# An antibody at the surface of a PH domain-containing protein

Our target is a PH domain-containing protein, and the sequence we have may be just one domain of it. The site is a loop with exposed hydrophobic side chains, the strands on either side, and a pair of lysines near the amino terminus.

Here is the target: MKEVKPKWILVELKRFDQIMLQISMYDPILGEYEIAGTIRVDESDMESRGAWQKAIEAMNQEHSQQTSSRR

And here is our starting antibody Fv: VH: EVQLVESGGGLVQPGGSLRLSCAASGFTSNNNYTHWVRQSPGKGLEWVARILMYYGSTRYADSVKGRFTISADTSKNTAYLQMNSLRAEDTAIYYCSRMIHNGDDVKDYWGQGTLVTVSS VL: DIQMTQSPILLSASVGDRVTITCRASQDIDSILAWYQQRTNGSPRLLIYSASGRASGVPSRFSGSRSGTDFTLTISSLQPEDEADYYCQQLDSYPKTFGAGTKVEIK

Predicted starting complex, target first:
């Protein structure tokens, strides 16, 4: 079974004592994720990092429901 | 005029090194994926590596991993392919390419190719 | 790695003929497939993206289609300038593999 590629991904990049959260969107024409935005958070700010991960999951769930209802 | 131009090919002995350049001009955005693709009689077209120019994100084919390094100088809108520990099977014409789209208007760009010959 | 099995290797046809070239992917790649044309001494040129979308400036006689993991490039009325090598490439997964190519020649 082939895994579904999420439309959105969150990539964490460590930079000194900060984390950069890269939000990327899949482009099926190119077969690549394009960076849509970045957010800097302190490495210790686990609450913000968790909130962004949940937001990404919610966005992917909404997208999956929209594409399932289209024909 | 929008174009890609490869350079740096040549004749080299096995175990040698070469650095290829892919100079881009005329593009309205320089934050593109730039790919290296090579072509040989034995293997046809083969994807080699790519870089996302401003962010430096890279991917490599297994056949070149550890020997080739793709990099970019964004101030010159130029990508590079550093090829080390060259082998006879690396002999090919090397192209760089970009695929660009604006909605449904999709177009690719390829350079003219640069020949790398690895022979003793 | 995803293998792209392209056929035929060589196709000889007359001007005006409808010609069909196929690629089969070794696994599901959705519709994330491109077709390229390469004329003698030239660089590749994108014809079809996303299995069926025609790239900018490509004549309407070129079309692409998908059935599962089988992909088809069709030239509805072969022209002399269509004499070239044709390649498919899957863009779904790294490495972005190509088919072995099809040489189309005018008889």
């Amino acid at each position: 079974m082939k895994e579904v590629k999420p439309k959105w991904i969150l990539v964490e990049l460590k930079r000194f004592d900060q984390i950069m959260l890269q939000i990327s969107m899949y482009d099926p024409i190119l077969g690549e994720y394009e960076i849509a935005g970045t957010i800097r958070v302190d490495e210790s700010d686990m609450e913000s990092r968790g909130a962004w991960q949940k937001a990404i999951e919610a966005m992917n769930q909404e997208h999956s429901q929209q594409t399932s209802s289209r024909r | 005029e929008v174009q890609l131009v490869e350079s740096g090919g040549g004749l080299v002995q096995p175990g040698g090194s070469l650095r290829l350049s892919c100079a881009a001009s005329g593009f309205t955005s320089n934050n593109n994926y730039t790919h290296w693709v090579r072509q040989s009689p034995g293997k046809g077209l083969e994807w080699v590596a790519r870089i996302l120019m401003y962010y430096g994100s890279t991917r490599y084919a297994d056949s070149v991993k550890g020997r080739f390094t793709i990099s970019a100088d964004t101030s010159k809108n130029t990508a590079y392919l550093q090829m080390n520990s060259l082998r006879a099977e690396d002999t090919a014409i090397y192209y760089c390419s970009r695929m660009i789209h604006n909605g449904d208007d999709v177009k690719d760009y390829w350079g003219q190719g640069t020949l790398v010959t690895v022979s003793s | 790695d995803i293998q792209m099995t392209q056929s035929p290797i060589l196709l000889s046809a007359s001007v005006g003929d409808r010609v069909t070239i196929t690629c089969r992917a070794s696994q599901d790649i959705d519709s994330i497939l491109a077709w390229y044309q390469q004329r003698t001494n030239g660089s590749p040129r994108l014809l079809i993206y996303s299995a069926s979308g025609r790239a900018s400036g490509v004549p309407s006689r070129f079309s692409g289609s998908r059935s599962g993991t089988d992909f088809t490039l069709t030239i509805s009325s072969l022209q002399p300038e269509d004499e070239a090598d044709y390649y498919c490439q899957q863009l779904d997964s790294y490495p972005k593999t190509f088919g072995a190519g099809t040489k189309v020649e005018i008889k």

Every structure and outcome we discuss comes from a computational model, so take them as plausible predictions that no experiment has checked. Numbering runs sequentially along each chain.

At the start, both antibody chains surround the loop at target Ile29 and Leu30. Heavy-chain Arg50 pairs with target Glu32, while light-chain aspartates meet target Lys2 and Lys5. Each round makes substitutions in the parent, the best design so far.

## The loop and its charged neighbors

Round one puts phenylalanine in place of heavy-chain Leu52, threonine in place of heavy-chain Ile100 and arginine in place of light-chain Lys96. Computed binding goes down sharply. In the parent, Lys96 of CDR-L3 hydrogen-bonds to the backbone of target Gly31, Leu52 grazes target Ile35, and Ile100 has no lasting contact. The variant cannot be placed reliably, so the cause is unclear, and we keep the parent.

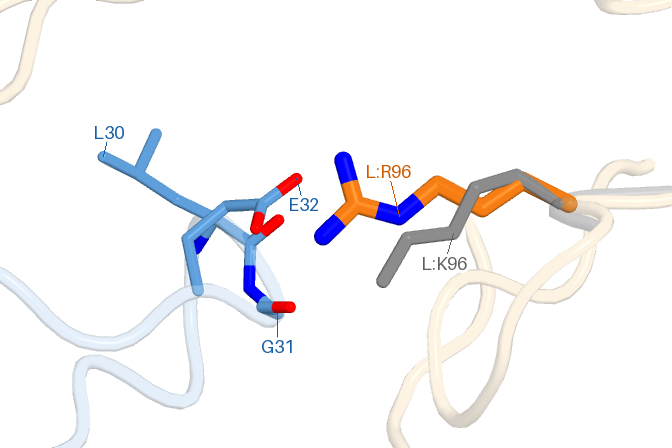
Arginine (orange) in place of light-chain Lys96 (gray), overlaid on the parent's pose beside target Leu30, Gly31 and Glu32 (blue). Throughout, dashed lines are the polar contacts of just the one model drawn; a bond that most other predictions lack is treated as absent in the text.

Round two pairs proline in place of heavy-chain Tyr54 with arginine in place of light-chain Lys96, and scores far below the parent. Tyr54 has no steady partner here. Proline might distort CDR-H2, but without a trustworthy pose, contacts cannot explain the loss.

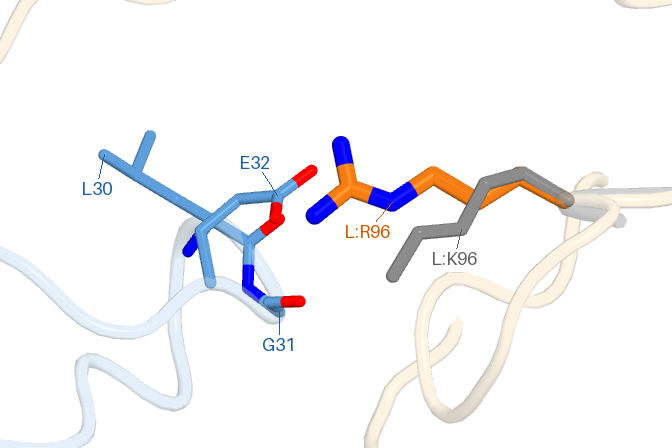
Arginine in place of light-chain Lys96, overlaid on the parent's pose near target Leu30, Gly31 and Glu32.

Next come isoleucine in place of light-chain Asp28 and methionine in place of light-chain Tyr49. Predicted binding is greatly reduced. Asp28 in CDR-L1 lies against target Lys2, and framework Tyr49 against target Ile29. The new contacts are uncertain, but losing either a complementary charge or a broad ring could matter.

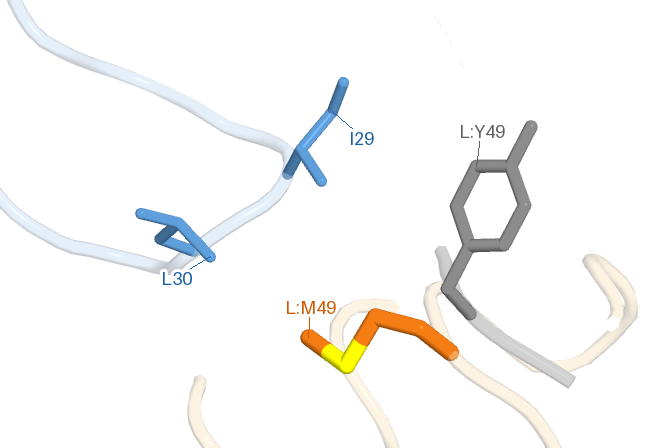
Methionine in place of light-chain Tyr49, with target Ile29 and Leu30.

Round four, phenylalanine in place of light-chain Asp92 and histidine in place of light-chain Lys96, is computed to be highly unfavorable. Asp92 in CDR-L3 forms salt bridges with target Lys2 and Lys5, which phenylalanine cannot do. Histidine may also fall short of target Gly31, although we have no dependable structure to check.

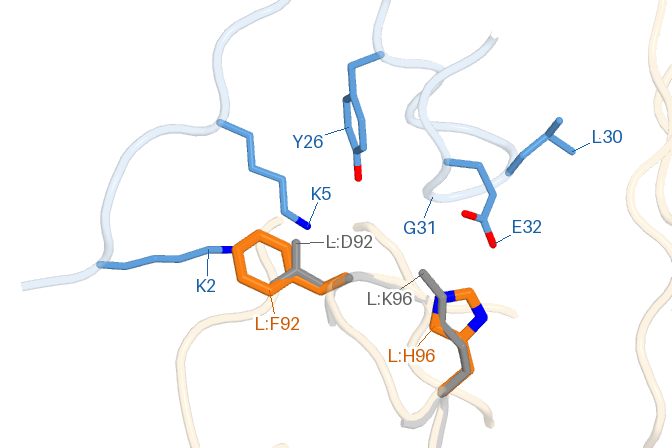
Histidine in place of light-chain Lys96 and phenylalanine in place of light-chain Asp92, overlaid on the parent's pose near target Lys2, Lys5 and Gly31.

Now take serine in place of heavy-chain Met99, glutamate in place of light-chain Asp30 and asparagine in place of light-chain Leu91. Computed binding goes down steeply. In the parent, Met99 of CDR-H3 covers target Leu30, Asp30 pairs with target Lys2, and Leu91 of CDR-L3 brushes the loop. The variant's pose is unresolved, but small, polar serine plausibly leaves Leu30 exposed.

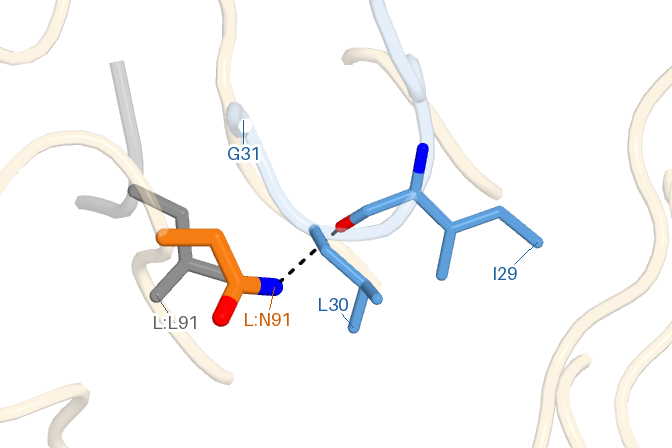
Asparagine in place of light-chain Leu91, with target Ile29, Leu30 and Gly31.

With phenylalanine in place of heavy-chain Tyr33 and threonine in place of light-chain Asp92, predicted binding is reduced. That CDR-H1 tyrosine rests on target Glu32 and hydrogen-bonds to the backbone of target Tyr33. Phenylalanine lacks its hydroxyl, and threonine offers the target lysines no charge. With the placement uncertain, either could be responsible.

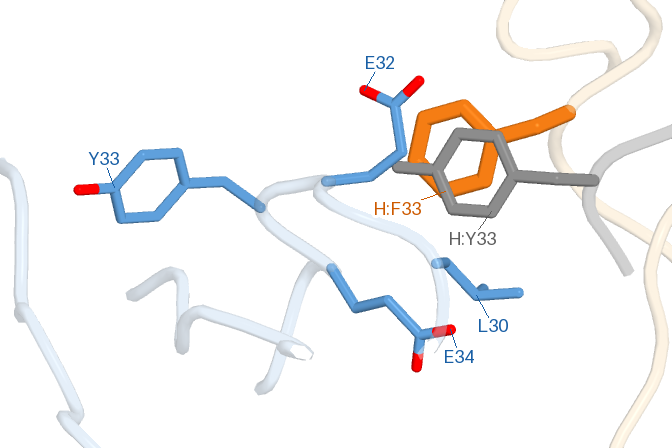
Phenylalanine in place of heavy-chain Tyr33, with target Glu32, Tyr33 and Glu34.

Round seven has tyrosine in place of light-chain Ile32 and asparagine in place of light-chain Asp92. It scores far below the parent. Ile32 in CDR-L1 fits against target Tyr26 and Pro28, where tyrosine may be too bulky. Asparagine keeps aspartate's shape but loses its charge. No reliable pose tells us which matters.

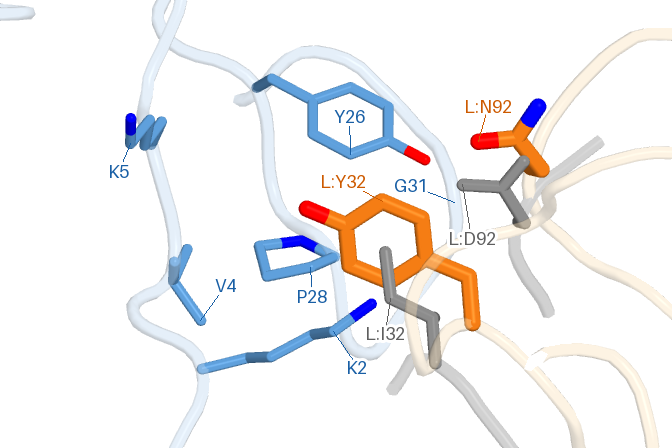
Tyrosine in place of light-chain Ile32 and asparagine in place of light-chain Asp92, with target Lys2, Lys5, Tyr26 and Pro28.

Isoleucine in place of heavy-chain Met99, valine in place of light-chain Tyr49 and asparagine in place of light-chain Lys96 are together computed to be very unfavorable. The parent's residues meet target Leu30, Ile29 and Gly31, respectively. Each replacement is shorter and may not reach the loop, though the model cannot settle on a complex.

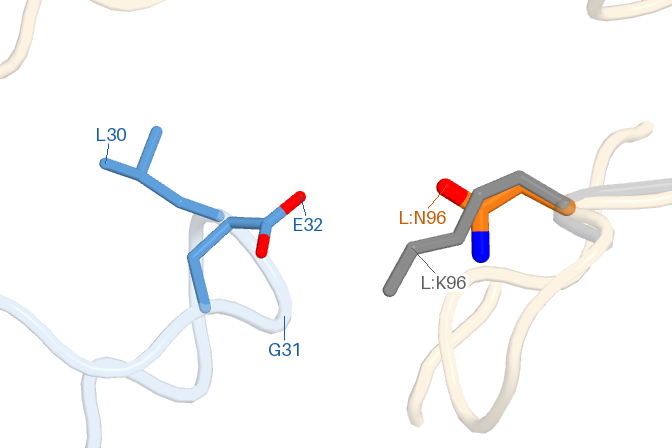
Asparagine in place of light-chain Lys96, overlaid on the parent's pose near target Leu30, Gly31 and Glu32.

Round nine brings valine in place of heavy-chain Met99, methionine in place of light-chain Asp92 and lysine in place of light-chain Tyr94. Computed binding goes down a long way. Tyr94 in CDR-L3 hydrogen-bonds to target Glu32. Lysine could pair with that acid, but no credible pose shows it, and we also give up the aspartate's salt bridges and the methionine over target Leu30.

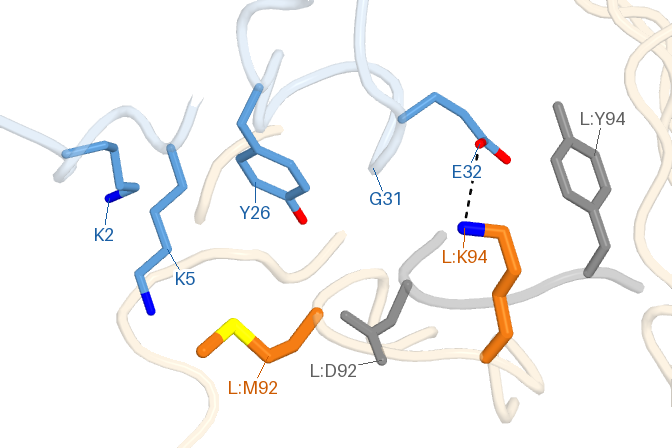
Methionine in place of light-chain Asp92 and lysine in place of light-chain Tyr94, with target Lys2, Lys5 and Glu32.

For valine in place of heavy-chain Tyr33 with histidine in place of light-chain Leu91, predicted binding is strongly reduced. Valine cannot reproduce the tyrosine's hydrogen bond to the target backbone, and histidine puts a rigid ring where leucine skims the loop. Where the new side chains sit remains uncertain.

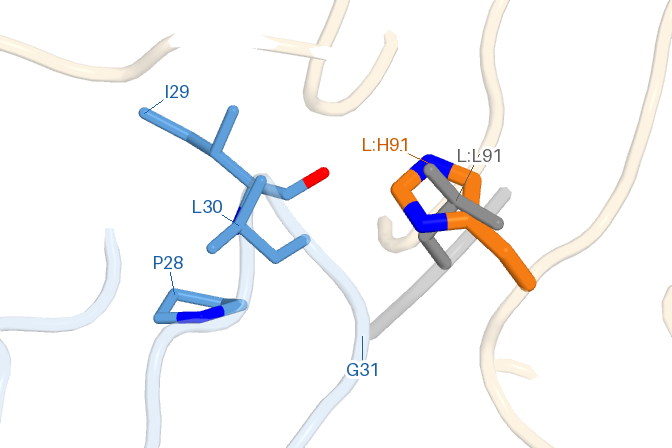
Histidine in place of light-chain Leu91, with target Pro28 through Gly31.

Round eleven, tyrosine in place of light-chain Ser50 and phenylalanine in place of light-chain Leu91, scores far below the parent, which is still our starting design. Ser50 in CDR-L2 just reaches target Pro28 and Ile29, and Leu91 lies along the same loop. Added rings may crowd it, but the pose is too doubtful to say.

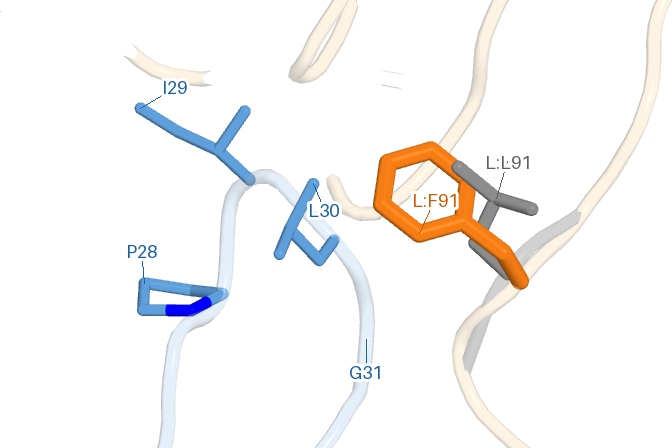
Phenylalanine in place of light-chain Leu91, overlaid on the parent's pose near target Pro28 through Gly31.

## The strands and the exposed backbone

Round twelve puts phenylalanine in place of heavy-chain Leu52, asparagine in place of heavy-chain Tyr55 and valine in place of light-chain Ile29. Computed binding goes up, and this becomes the parent. In CDR-H2, Phe52 lies against target Glu34 and Ile35, where leucine only grazed Ile35. Asn55 trades tyrosine's contact with Ile35 for a hydrogen bond to target Gln22. Heavy-chain Asn31 also gains packing and a backbone hydrogen bond at target Ile35.

Light-chain Val29, like isoleucine, hardly meets target Lys2, so a closer fit along the strands is the likelier explanation. Notice that Phe52 also appears in round one, in different company, and we cannot credit it alone.

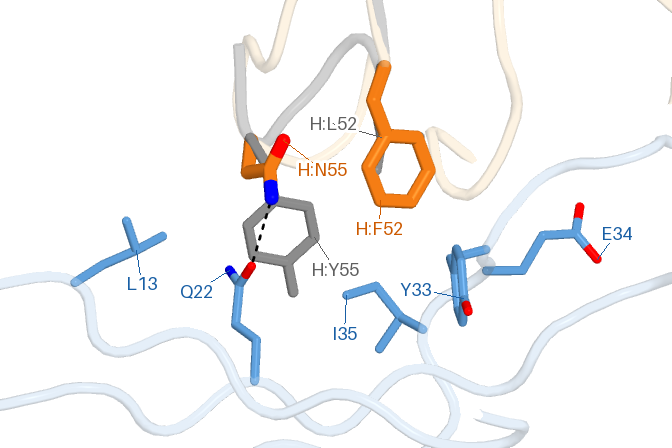
Asparagine in place of heavy-chain Tyr55 and phenylalanine in place of heavy-chain Leu52, with the old binder overlaid on the new pose near target Gln22, Glu34 and Ile35.

Now we have histidine in place of heavy-chain Tyr33 and arginine in place of light-chain Leu91. Predicted binding is improved, and both carry forward. His33 preserves the hydrogen bond to the backbone of target Tyr33, which phenylalanine and valine side chains cannot make. Arg91 turns a glancing contact into a hydrogen bond to the backbone of target Leu30, perhaps because it has a reach that asparagine, histidine and phenylalanine lack. Heavy-chain His35 also gains a hydrogen bond to target Glu32.

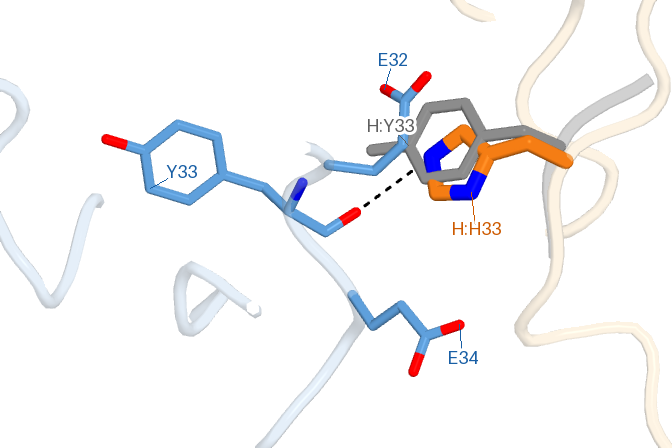
Histidine in place of heavy-chain Tyr33, with target Glu32, Tyr33 and Glu34.

Round fourteen combines arginine in place of heavy-chain Asn102, threonine in place of light-chain Ser52 and arginine in place of light-chain Lys96. Predicted binding is essentially unchanged, so the parent stays. Arg102 in CDR-H3 adds a salt bridge to target Glu34, while light-chain position 52 remains out of steady contact. Arg96 keeps what lysine does in this parent, bonding to the backbone of target Gly31 and pairing with target Glu32. So arginine seems tolerated there, and an extra salt bridge need not bring a net gain.

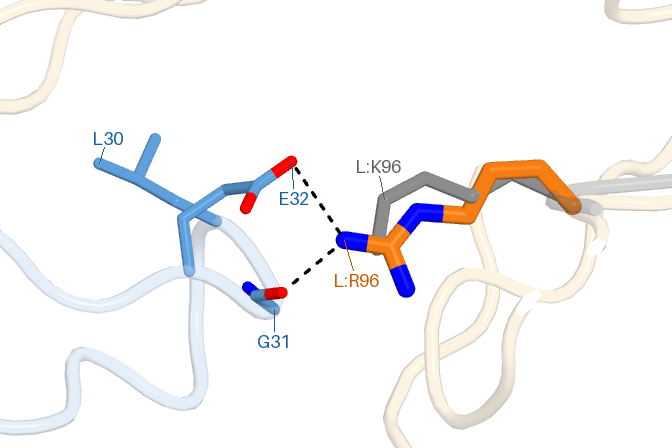
Arginine in place of light-chain Lys96, with target Leu30, Gly31 and Glu32.

## The flanks at CDR-H1 and CDR-L1

Tryptophan in place of heavy-chain Asn31, with tyrosine in place of light-chain Ser50, is computed to be strongly unfavorable. Asn31 holds the backbone of target Ile35, whereas tryptophan meets target Trp8 and His63 in a shifted pose. Tyr50 does press more closely on target Pro28 and Ile29, and new salt bridges form. But heavy-chain His33 loses its backbone bond and heavy-chain Phe52 leaves target Ile35, which suggests that the grip on the strand is worth more.

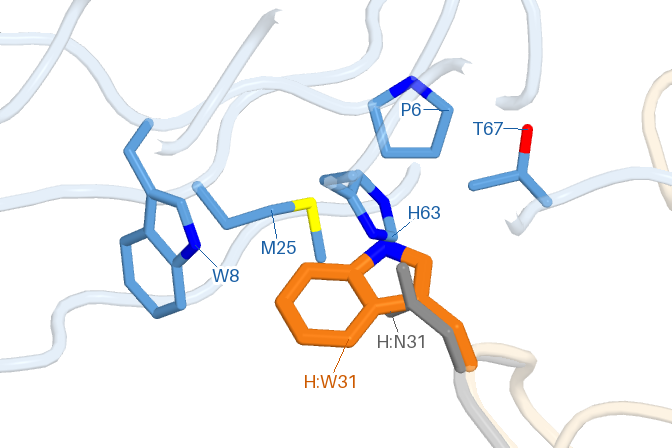
Tryptophan in place of heavy-chain Asn31, with the old binder overlaid on the new pose near target Trp8 and His63.

Round sixteen uses threonine in place of heavy-chain Asn55, phenylalanine in place of light-chain Val29 and leucine in place of light-chain Ile32. Computed binding goes down sharply. Thr55 loses the hydrogen bond to target Gln22, and Leu32 keeps target Pro28 but exchanges Tyr26 for Ile29. Phe29 still only brushes target Lys2, and light-chain Asp92 loses its salt bridge to that lysine. Any of these losses may contribute.

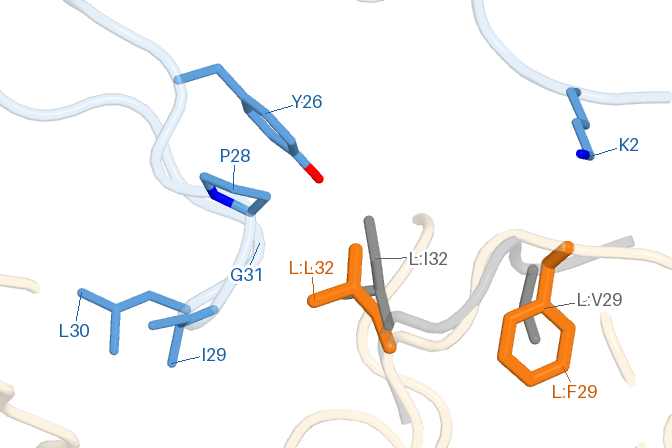
Leucine in place of light-chain Ile32 and phenylalanine in place of light-chain Val29, with target Lys2, Tyr26, Pro28 and Ile29.

With tryptophan in place of heavy-chain Asn31 and tyrosine in place of heavy-chain His33, the design scores far below the parent. The pose moves again, with tryptophan against target Trp8, Met25 and His63. The tyrosine bonds to target Glu34 instead of the strand's backbone, and heavy-chain Phe52 and Tyr54 both leave target Ile35. Tryptophan is common to both shifted poses, so we suspect it, although it is never tested alone.

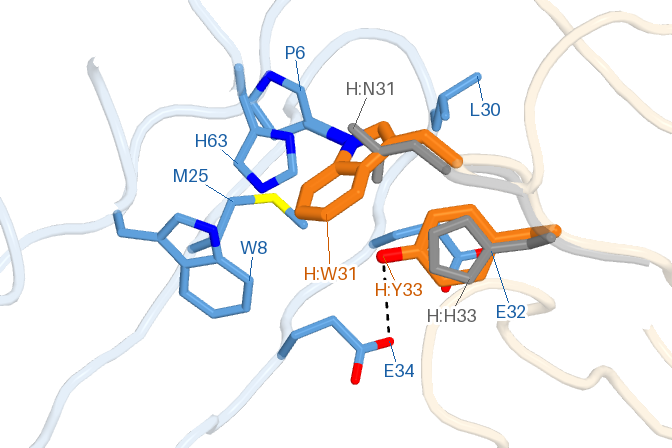
Tyrosine in place of heavy-chain His33 and tryptophan in place of heavy-chain Asn31, with the old binder overlaid on the new pose near target Trp8, Met25, Glu34 and His63.

## The whole interface

Our best design is the one from round thirteen, carrying heavy-chain His33, Phe52 and Asn55 with light-chain Val29 and Arg91. It scores far above the start, and its predicted interface is moderately confident.

Here is its sequence: VH: EVQLVESGGGLVQPGGSLRLSCAASGFTSNNNHTHWVRQSPGKGLEWVARIFMYNGSTRYADSVKGRFTISADTSKNTAYLQMNSLRAEDTAIYYCSRMIHNGDDVKDYWGQGTLVTVSS VL: DIQMTQSPILLSASVGDRVTITCRASQDVDSILAWYQQRTNGSPRLLIYSASGRASGVPSRFSGSRSGTDFTLTISSLQPEDEADYYCQQRDSYPKTFGAGTKVEIK

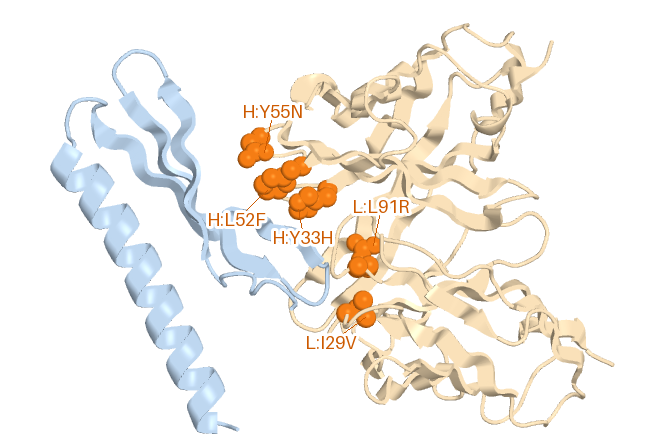
The final complex, with the target pale blue, the binder pale orange and the side chains that differ from the start as orange spheres.

So what does this target want? The substitutions all come in groups, so lessons about single positions are inferences. Along the strands, the predictions favor compact hydrogen-bonding side chains at heavy-chain positions 31, 33 and 55, with aromatic rings at 52 and 54 over target Ile35.

Around the loop, they favor keeping the packing from heavy-chain Met99, His101 and Val106 and light-chain Ile32 and Tyr49, with long, basic donors at light-chain 91 and 96 reaching the backbone. They also favor matched charges: light-chain Asp30 and Asp92 for the target lysines, and heavy-chain Arg50 and light-chain Lys96, supported by light-chain Tyr94, for target Glu32.

They argue against removing the charge at light-chain 92, shortening the side chains around the loop, and adding bulky rings at heavy-chain 31 or light-chain 50.